# Reshaping a nanobody against an Hpt domain

The surface covered by this nanobody was mostly helical, with exposed leucines and a phenylalanine lying beside a pair of lysines. It belonged to our target, an Hpt domain from Eubacteriales.

The target sequence: MTLEQFYDTIGGDYKKTISRLSSEALVKKFVLKYADDRTCLELADAIESQDWSAAFRAAHTLKGIALNLGFDSLYTVSSELTEVLRGGRPLTDMSLWTAVDAGNANIVRAIGEIDA

The starting nanobody: QVQLQESGGGLVQAGGSLRLSCAASGNNYRFVFMGWYRQAPGKEREFVAGIFIDGSTLYADSVKGRFTISRDNAKNTVYLQMNSLKPEDTAVYYCAVLAINYLDSGELELYWGQGTQVTVSS

Here is the predicted structure of the unmutated complex.
């Protein structure tokens, strides 16, 4: 798929991101680098071990990455998750985590389908 | 704020070489990407080459094998070695950096130099 089709698939904003970084090649390089990012794995591990401080830091980092790469759908759900975890508060409703996990999985899968 | 000091442009004959430099400065900034764009008369600004803080590089297809980018992280300085120059490389070359101010919300911003003229005669 093209980089534009990738952004459509993951619920992101291709045009805004290209405009901000002034290069499709640069955006593509950042997107490809995301597949090796461990932040969502760290978030999963923190939630599993009930380390809510670590979960907050990972969610906050993931939110920042999503903002910078124009991953609007992931940004929305990771922003909500960040707020419920703020101050190291326990996660009591797993629906936000499920949405973040699914959003990340969709992005990583879609990256593997971007034309070389 | 972020300040960029560019140098190294000029006039050169086809087949010649030039080396561009750009030093970035700014309190409380981390420069996650440094690179070069160019704009020829009547054309849109285009990406040329860039280097990430981890040392990985990116080149436009038109310059691969001829241009080499490097950076000195201690000096926050990026270098572009341009070899085998062609008349079609004639442009204003702009240093560009993506920077995060770690006192702010952390949105990446692209900062631009003033540009340096590179002219390649046939």
């Amino acid at each position: 798929m093209t980089l534009e089709q990738f952004y459509d698939t993951i619920g992101g904003d291709y045009k805004k991101t290209i405009s901000r970084l002034s290069s499709e090649a640069l955006v593509k390089k950042f997107v490809l680098k995301y597949a090796d990012d461990r932040t969502c794995l760290e978030l999963a591990d923190a939630i599993e071990s009930q380390d809510w401080s670590a979960a907050f830091r990972a969610a906050h980092t993931l939110k920042g990455i999503a903002l910078n790469l124009g991953f609007d759908s992931l940004y929305t759900v990771s922003s909500e998750l960040t707020e419920v975890l703020r101050g190291g508060r326990p996660l009591t409703d797993m629906s936000l985590w499920t949405a973040v996990d699914a959003g990340n999985a969709n992005i990583v899968r879609a990256i593997g389908e971007i034309d070389a | 704020q972020v300040q960029l000091q560019e140098s190294g442009g000029g006039l050169v004959q086809a087949g010649g070489s030039l080396r561009l430099s750009c030093a970035a400065s700014g309190n409380n900034y981390r420069f996650v990407f440094m690179g070069w764009y160019r704009q020829a008369p009547g054309k849109e600004r285009e990406f040329v080459a860039g280097i990430f803080i981890d040392g990985s590089t990116l080149y436009a297809d038109s310059v691969k094998g001829r241009f080499t980018i490097s950076r000195d992280n201690a000096k926050n300085t990026v270098y572009l070695q341009m070899n085998s120059l062609k008349p079609e490389d004639t442009a204003v070359y702009y240093c560009a950096v993506l920077a995060i101010n770690y006192l702010d919300s952390g949105e990446l911003e692209l900062y631009w130099g003033q540009g340096t003229q590179v002219t390649v005669s046939s």

Nobody measured binding here: every structure and every effect came from a computational prediction. Residues are numbered sequentially along each chain, without an antibody numbering scheme.

At the outset, the binder's F33, F52, L58 and L98 covered a patch built around target L21, L26 and F30, while its D54 and S56 met target K33. Framework residues Y37 and F47 lay along target L21 to S23, and L108 in CDR3 reached target N68. Each variant was made from, and compared with, the best design up to that point, which I will call the current lead.

## 1. F33A and F52D

We begin with two aromatic residues of the binder. F33 in CDR1 rested on target L26, and F52 in CDR2 lay against L26, K29, F30 and K33.

Introduced into the starting design, F33A and F52D produced a large loss in predicted binding. The model could not place this variant reliably. Removing both rings probably stripped away too much nonpolar contact, though their shares could not be separated.

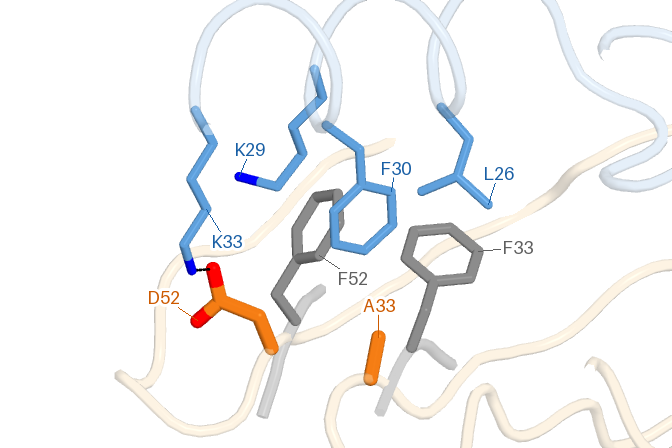
F52D and F33A beside target L26, K29, F30 and K33, with old side chains in gray, new ones in orange and target residues in blue. In every panel, a dashed line is a polar contact in that particular model; only those that persist from model to model count as bonds in the text.

## 2. F33S and L98G

Here F33 became a small, polar serine, while L98 in CDR3, which touched target L21 and F30, became glycine.

Predicted affinity stood far below that of the current lead, and no dependable pose emerged. Both substitutions shrank side chains facing the hydrophobic patch, and glycine may also have loosened the base of CDR3.

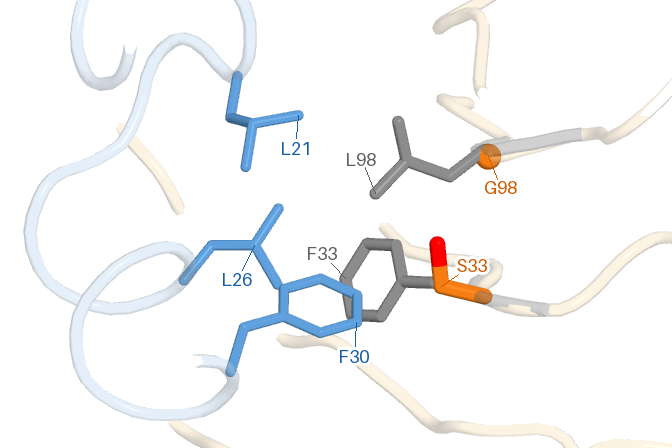
L98G and F33S laid onto the earlier pose, with target L21, L26 and F30.

## 3. D54E and L98I

D54E lengthened the acid that formed a salt bridge with target K33. L98I moved the branch point of the side chain touching target L21 and F30.

With these introduced, binding was expected to weaken sharply. There was no trustworthy complex to inspect. Perhaps branching next to the backbone fitted poorly at position 98, but neither substitution was tested alone.

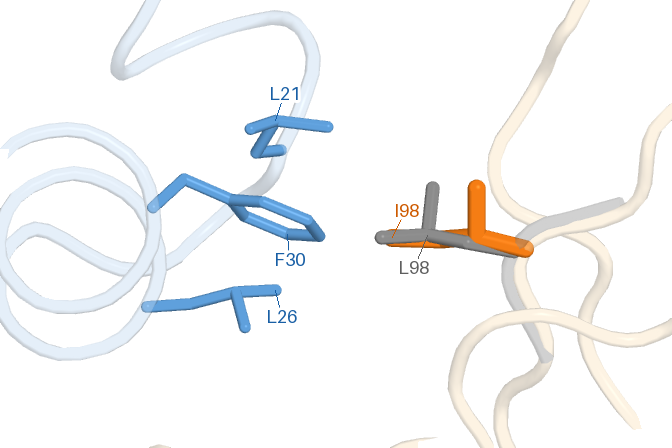
L98I laid onto the earlier pose, with target L21, L26 and F30.

## 4. F33M and D54E

The same lengthening of the acid facing target K33 now came with a flexible methionine in place of the ring on target L26.

The computed outcome for engagement of the target was a loss. M33 still touched L26 and E54 still paired with K33, and binder V32 picked up target F30. However, binder F52 and S56 both lost contact with K33, suggesting that the arrangement around this lysine mattered beyond the salt bridge itself.

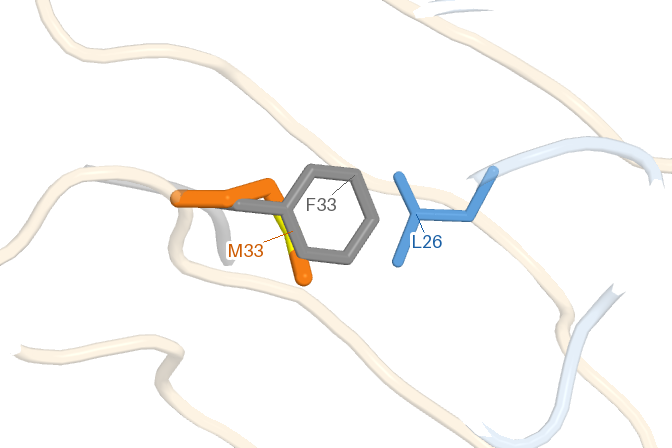
F33M beside target L26.

## 5. F33Y and L98G

F33Y added a hydroxyl to the ring on target L26, and L98G removed the side chain against target L21 and F30.

This binder was predicted to stick far worse than the current lead, and its position was uncertain. Both variants containing L98G had now fared badly, but each also altered F33, so glycine could not take the blame alone.

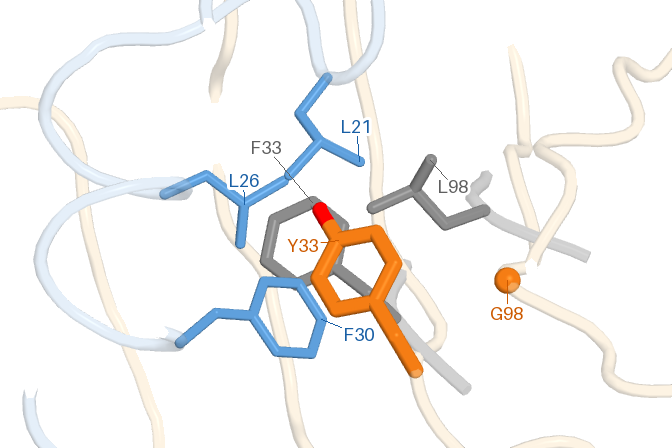
F33Y and L98G with target L21, L26 and F30.

## 6. S105E

Further along CDR3, S105 made no consistent contact with the target. Glutamate gave it more reach and a negative charge.

By the model's reckoning, this variant was about as good a binder as the current lead, which stayed in place. E105 lay against target H60 and formed salt bridges with K63 and R86. It also approached target E83, whose like charge may have cancelled the benefit.

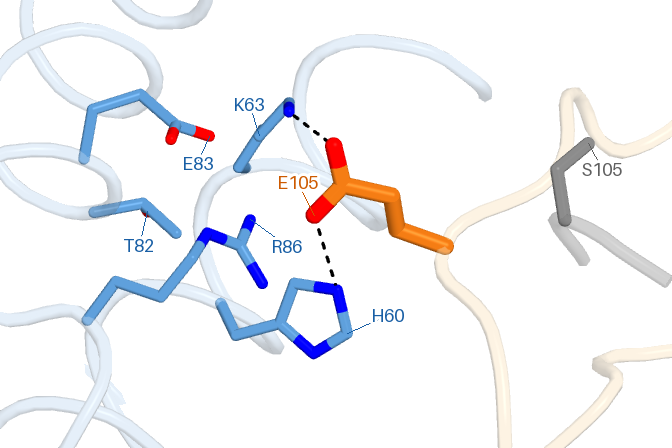
S105E among target H60, K63, T82, E83 and R86.

## 7. S56D and S105E

S105E appeared again, this time with an aspartate replacing binder S56, which had hydrogen-bonded to target K33.

Introduced together, they produced a large gain in predicted binding, and this variant became the current lead. D56 formed salt bridges with both K29 and K33. The pose shifted, bringing binder E105 against target F56, binder E107 against H60, and the backbone of binder G106 into a hydrogen bond with T61. Binder Y37 took over packing against target L21 from L98.

Since S105E alone had changed little, the likeliest explanation was the new acid beside two lysines, though the substitutions may have cooperated.

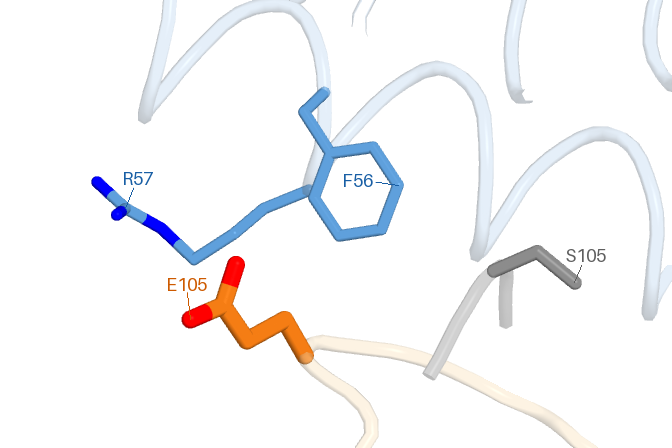
S105E near target F56 and R57, with the old binder laid onto the new pose.

## 8. F52G and D104L

In the shifted pose, binder F52 touched target K29, F30 and K33, while D104 had no regular partner. They became glycine and leucine, respectively.

Modelled affinity fell far below that of the current lead, with no credible placement on the target. As with F52D, I suspect the missing ring, which could cover both F30 and the nonpolar stems of the lysines, but D104L may have contributed.

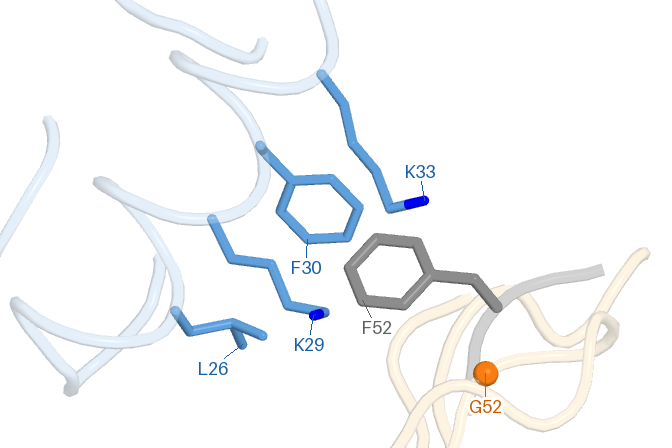
F52G with target L26, K29, F30 and K33.

## 9. L98M and L103D

Binder L98, now resting on target F30, became methionine. L103, which had no lasting target contact, became aspartate.

With this pair introduced, binding was expected to improve, and both were carried forward. M98 kept F30 and also reached target N68, while D103 remained unengaged. Elsewhere, binder D56 added packing against K29, and binder L108 lost I65. The longer, unbranched methionine plausibly fitted this spot better, although an indirect effect of L103D could not be excluded.

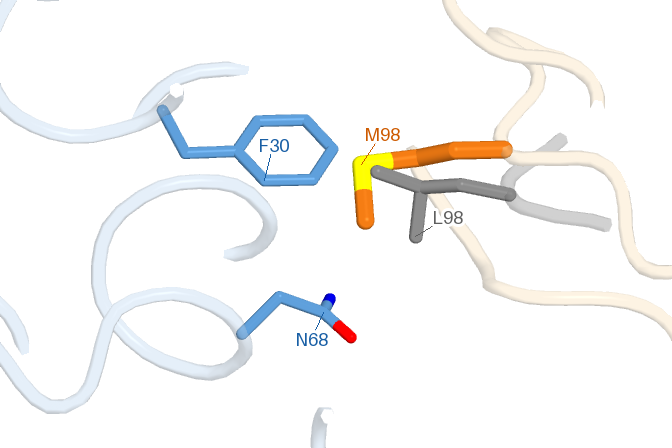
L98M beside target F30 and N68.

## 10. I100Q and D104H

In this lead, binder I100 leaned on target T61, and D104 made a backbone hydrogen bond with target H60. They became glutamine and histidine.

The predicted outcome for engagement was a loss. Q100 only grazed T61, and H104 merely brushed target R57. Binder L108 gained contacts with I65 and N68, but apparently too little to make up for the looser hold on H60 and T61.

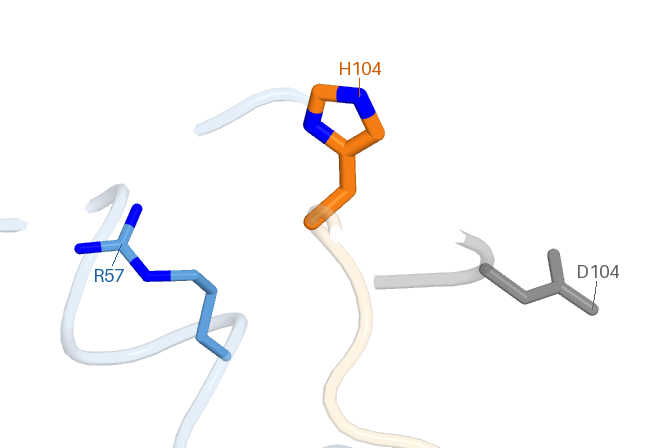
D104H near target R57, with the old binder laid onto the new pose.

## 11. F52D and D56N

Back in CDR2, F52D put an acid in place of the ring spanning target L26, K29, F30 and K33. D56N neutralized the acid paired with both lysines.

The binder bearing them was predicted to hold on far worse than the current lead, and the model found no convincing pose. Net charge was unchanged, which suggested that it mattered where the acid and the ring each sat.

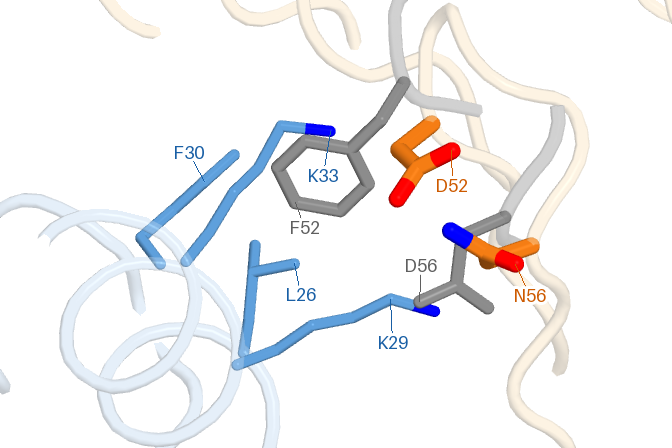
F52D and D56N with target L26, K29, F30 and K33.

## 12. F33L

This single substitution put leucine in place of the binder ring that now touched target L26 and F30.

By the model's reckoning, the variant was a much weaker binder than the current lead. L33 still touched both residues, while binder I100 lost T61 and binder E105 gained packing against H60. These changes hardly explained so large a drop. Perhaps the broad, flat ring filled the space in a way that leucine could not.

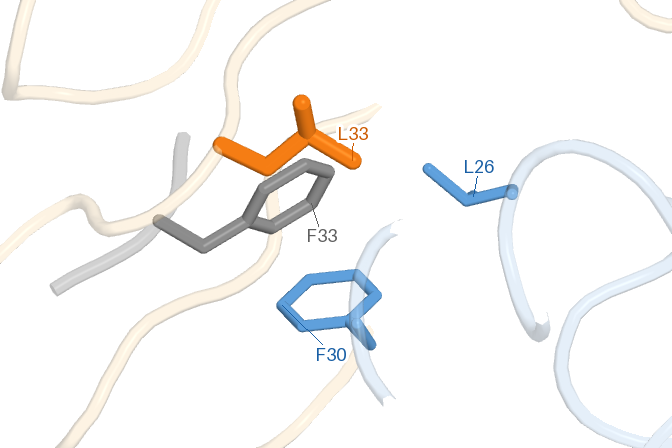
F33L against target L26 and F30.

## 13. D56L and D104W

Two binder aspartates became hydrophobic: D56, the partner of target K29 and K33, and D104, with its backbone hydrogen bond to target H60.

Introduced into the current lead, these substitutions produced a large loss in computed binding, leaving no reliable pose. Leucine could not form salt bridges, which fitted the idea that position 56 needed an acid, though the bulky tryptophan might also have interfered.

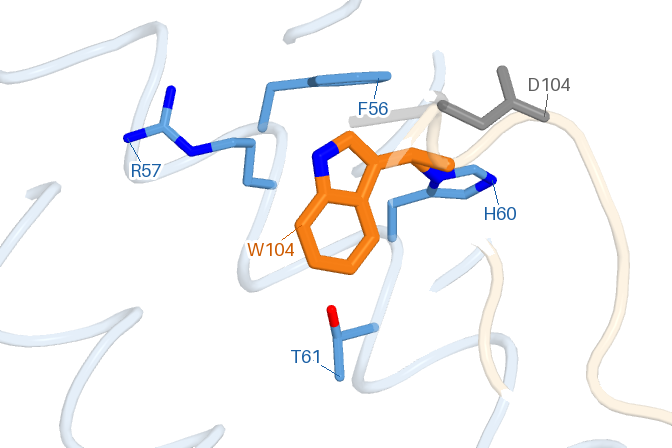
D104W with target F56, R57, H60 and T61.

## 14. F31I and E105G

Binder F31, which had no stable contact, became isoleucine. E105, which touched target F56 and made a backbone hydrogen bond with H60, became glycine.

Predicted affinity stood about level with that of the current lead, so neither was kept. I31 remained unengaged, and G105 preserved the backbone bond. New contacts from binder E107 to H60, and from binder L108 to I65 and N68, may have offset the lost packing.

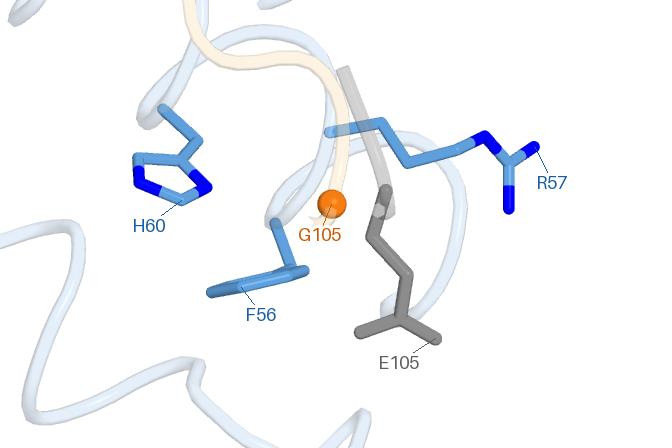
E105G with target F56, R57 and H60.

## 15. E107G

Binder E107 lay against target H60, and glycine removed its side chain altogether.

With E107G introduced, binding was expected to improve, and the variant became the current lead. G107 took over the backbone hydrogen bond to target T61 from its neighbour G106. Binder E105 now pressed against H60 and formed a salt bridge with R86, and binder L108 regained I65. A small, flexible residue probably let the loop settle more snugly against the helix.

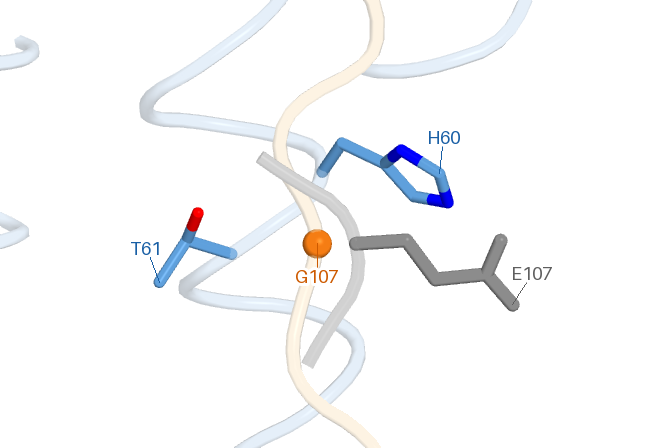
E107G beside target H60 and T61.

## 16. F31I and V32Y

Neither of these CDR1 residues touched the target consistently. F31I removed a ring, and V32Y added one next door.

The modelled outcome for engagement was a loss. Y32 reached target F30, I31 made no steady contact, and binder L108 gained a backbone bond with N68. But binder E105 lost its packing against H60, and G107 its bond with T61, so the tyrosine may have nudged CDR3 out of position.

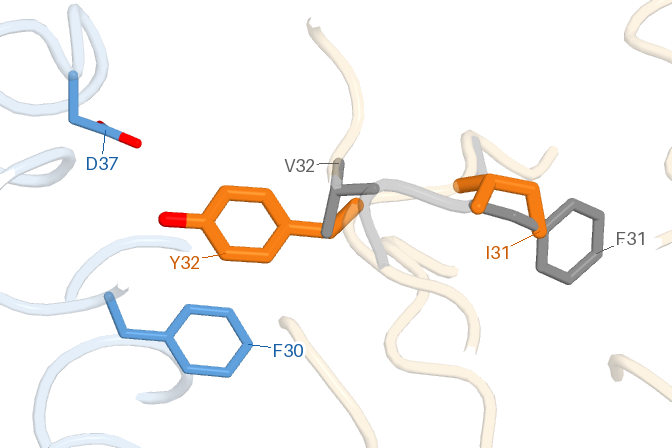
V32Y and F31I with target F30 and D37.

## 17. D104N

By now, binder D104 only skimmed target F56 and R57. Asparagine removed its charge while keeping its size.

This binder was predicted to stick about as well as the current lead, which was retained. N104 skimmed the same residues, although binder E105 lost its packing against H60. The charge at position 104 seemed to matter little.

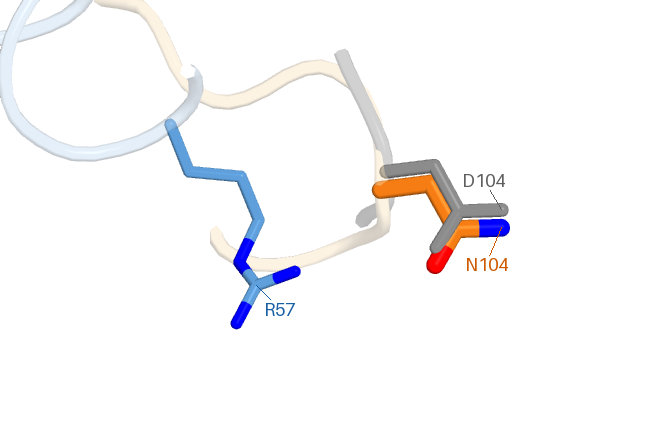
D104N beside target R57.

## What this target wants from a binder

The best design overall was variant 15, carrying S56D, L98M, L103D, S105E and E107G. It had a confidently modelled interface and was predicted to bind far better than the start.

Its sequence: QVQLQESGGGLVQAGGSLRLSCAASGNNYRFVFMGWYRQAPGKEREFVAGIFIDGDTLYADSVKGRFTISRDNAKNTVYLQMNSLKPEDTAVYYCAVMAINYDDEGGLELYWGQGTQVTVSS

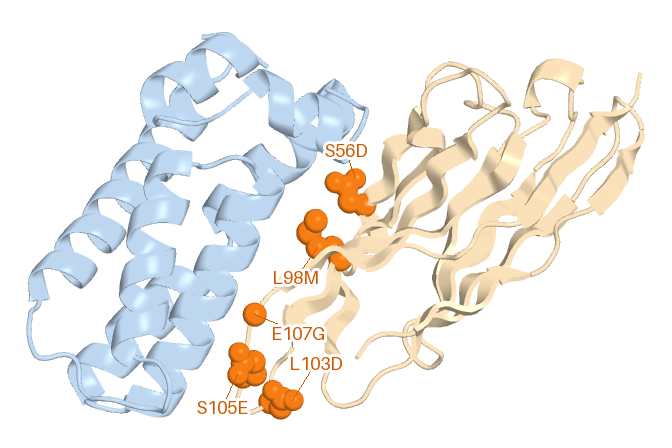
The whole final complex, with the target in pale blue, the binder in pale orange and side chains that differ from the start as orange spheres.

The predictions favored a hydrophobic centre with an acidic edge. Binder phenylalanines at 33 and 52 covered target L26 and F30, supported by Y37, F47 and L58 and by a long nonpolar residue such as methionine at 98. Beside them, binder D54 paired with target K33, and D56 with both K29 and K33.

In CDR3, they favored glycine at 107, with binder I100 on target T61 and binder L108 on G64 and I65. Binder E105 reached F56, H60 and R86, though its side chain had seemed dispensable before E107G.

They argued against replacing either central phenylalanine, even with leucine at 33. Variants that removed the charge at 56, put glycine or isoleucine at 98, made 100 polar or enlarged 32 were also disfavored, although each of those substitutions came with a second one.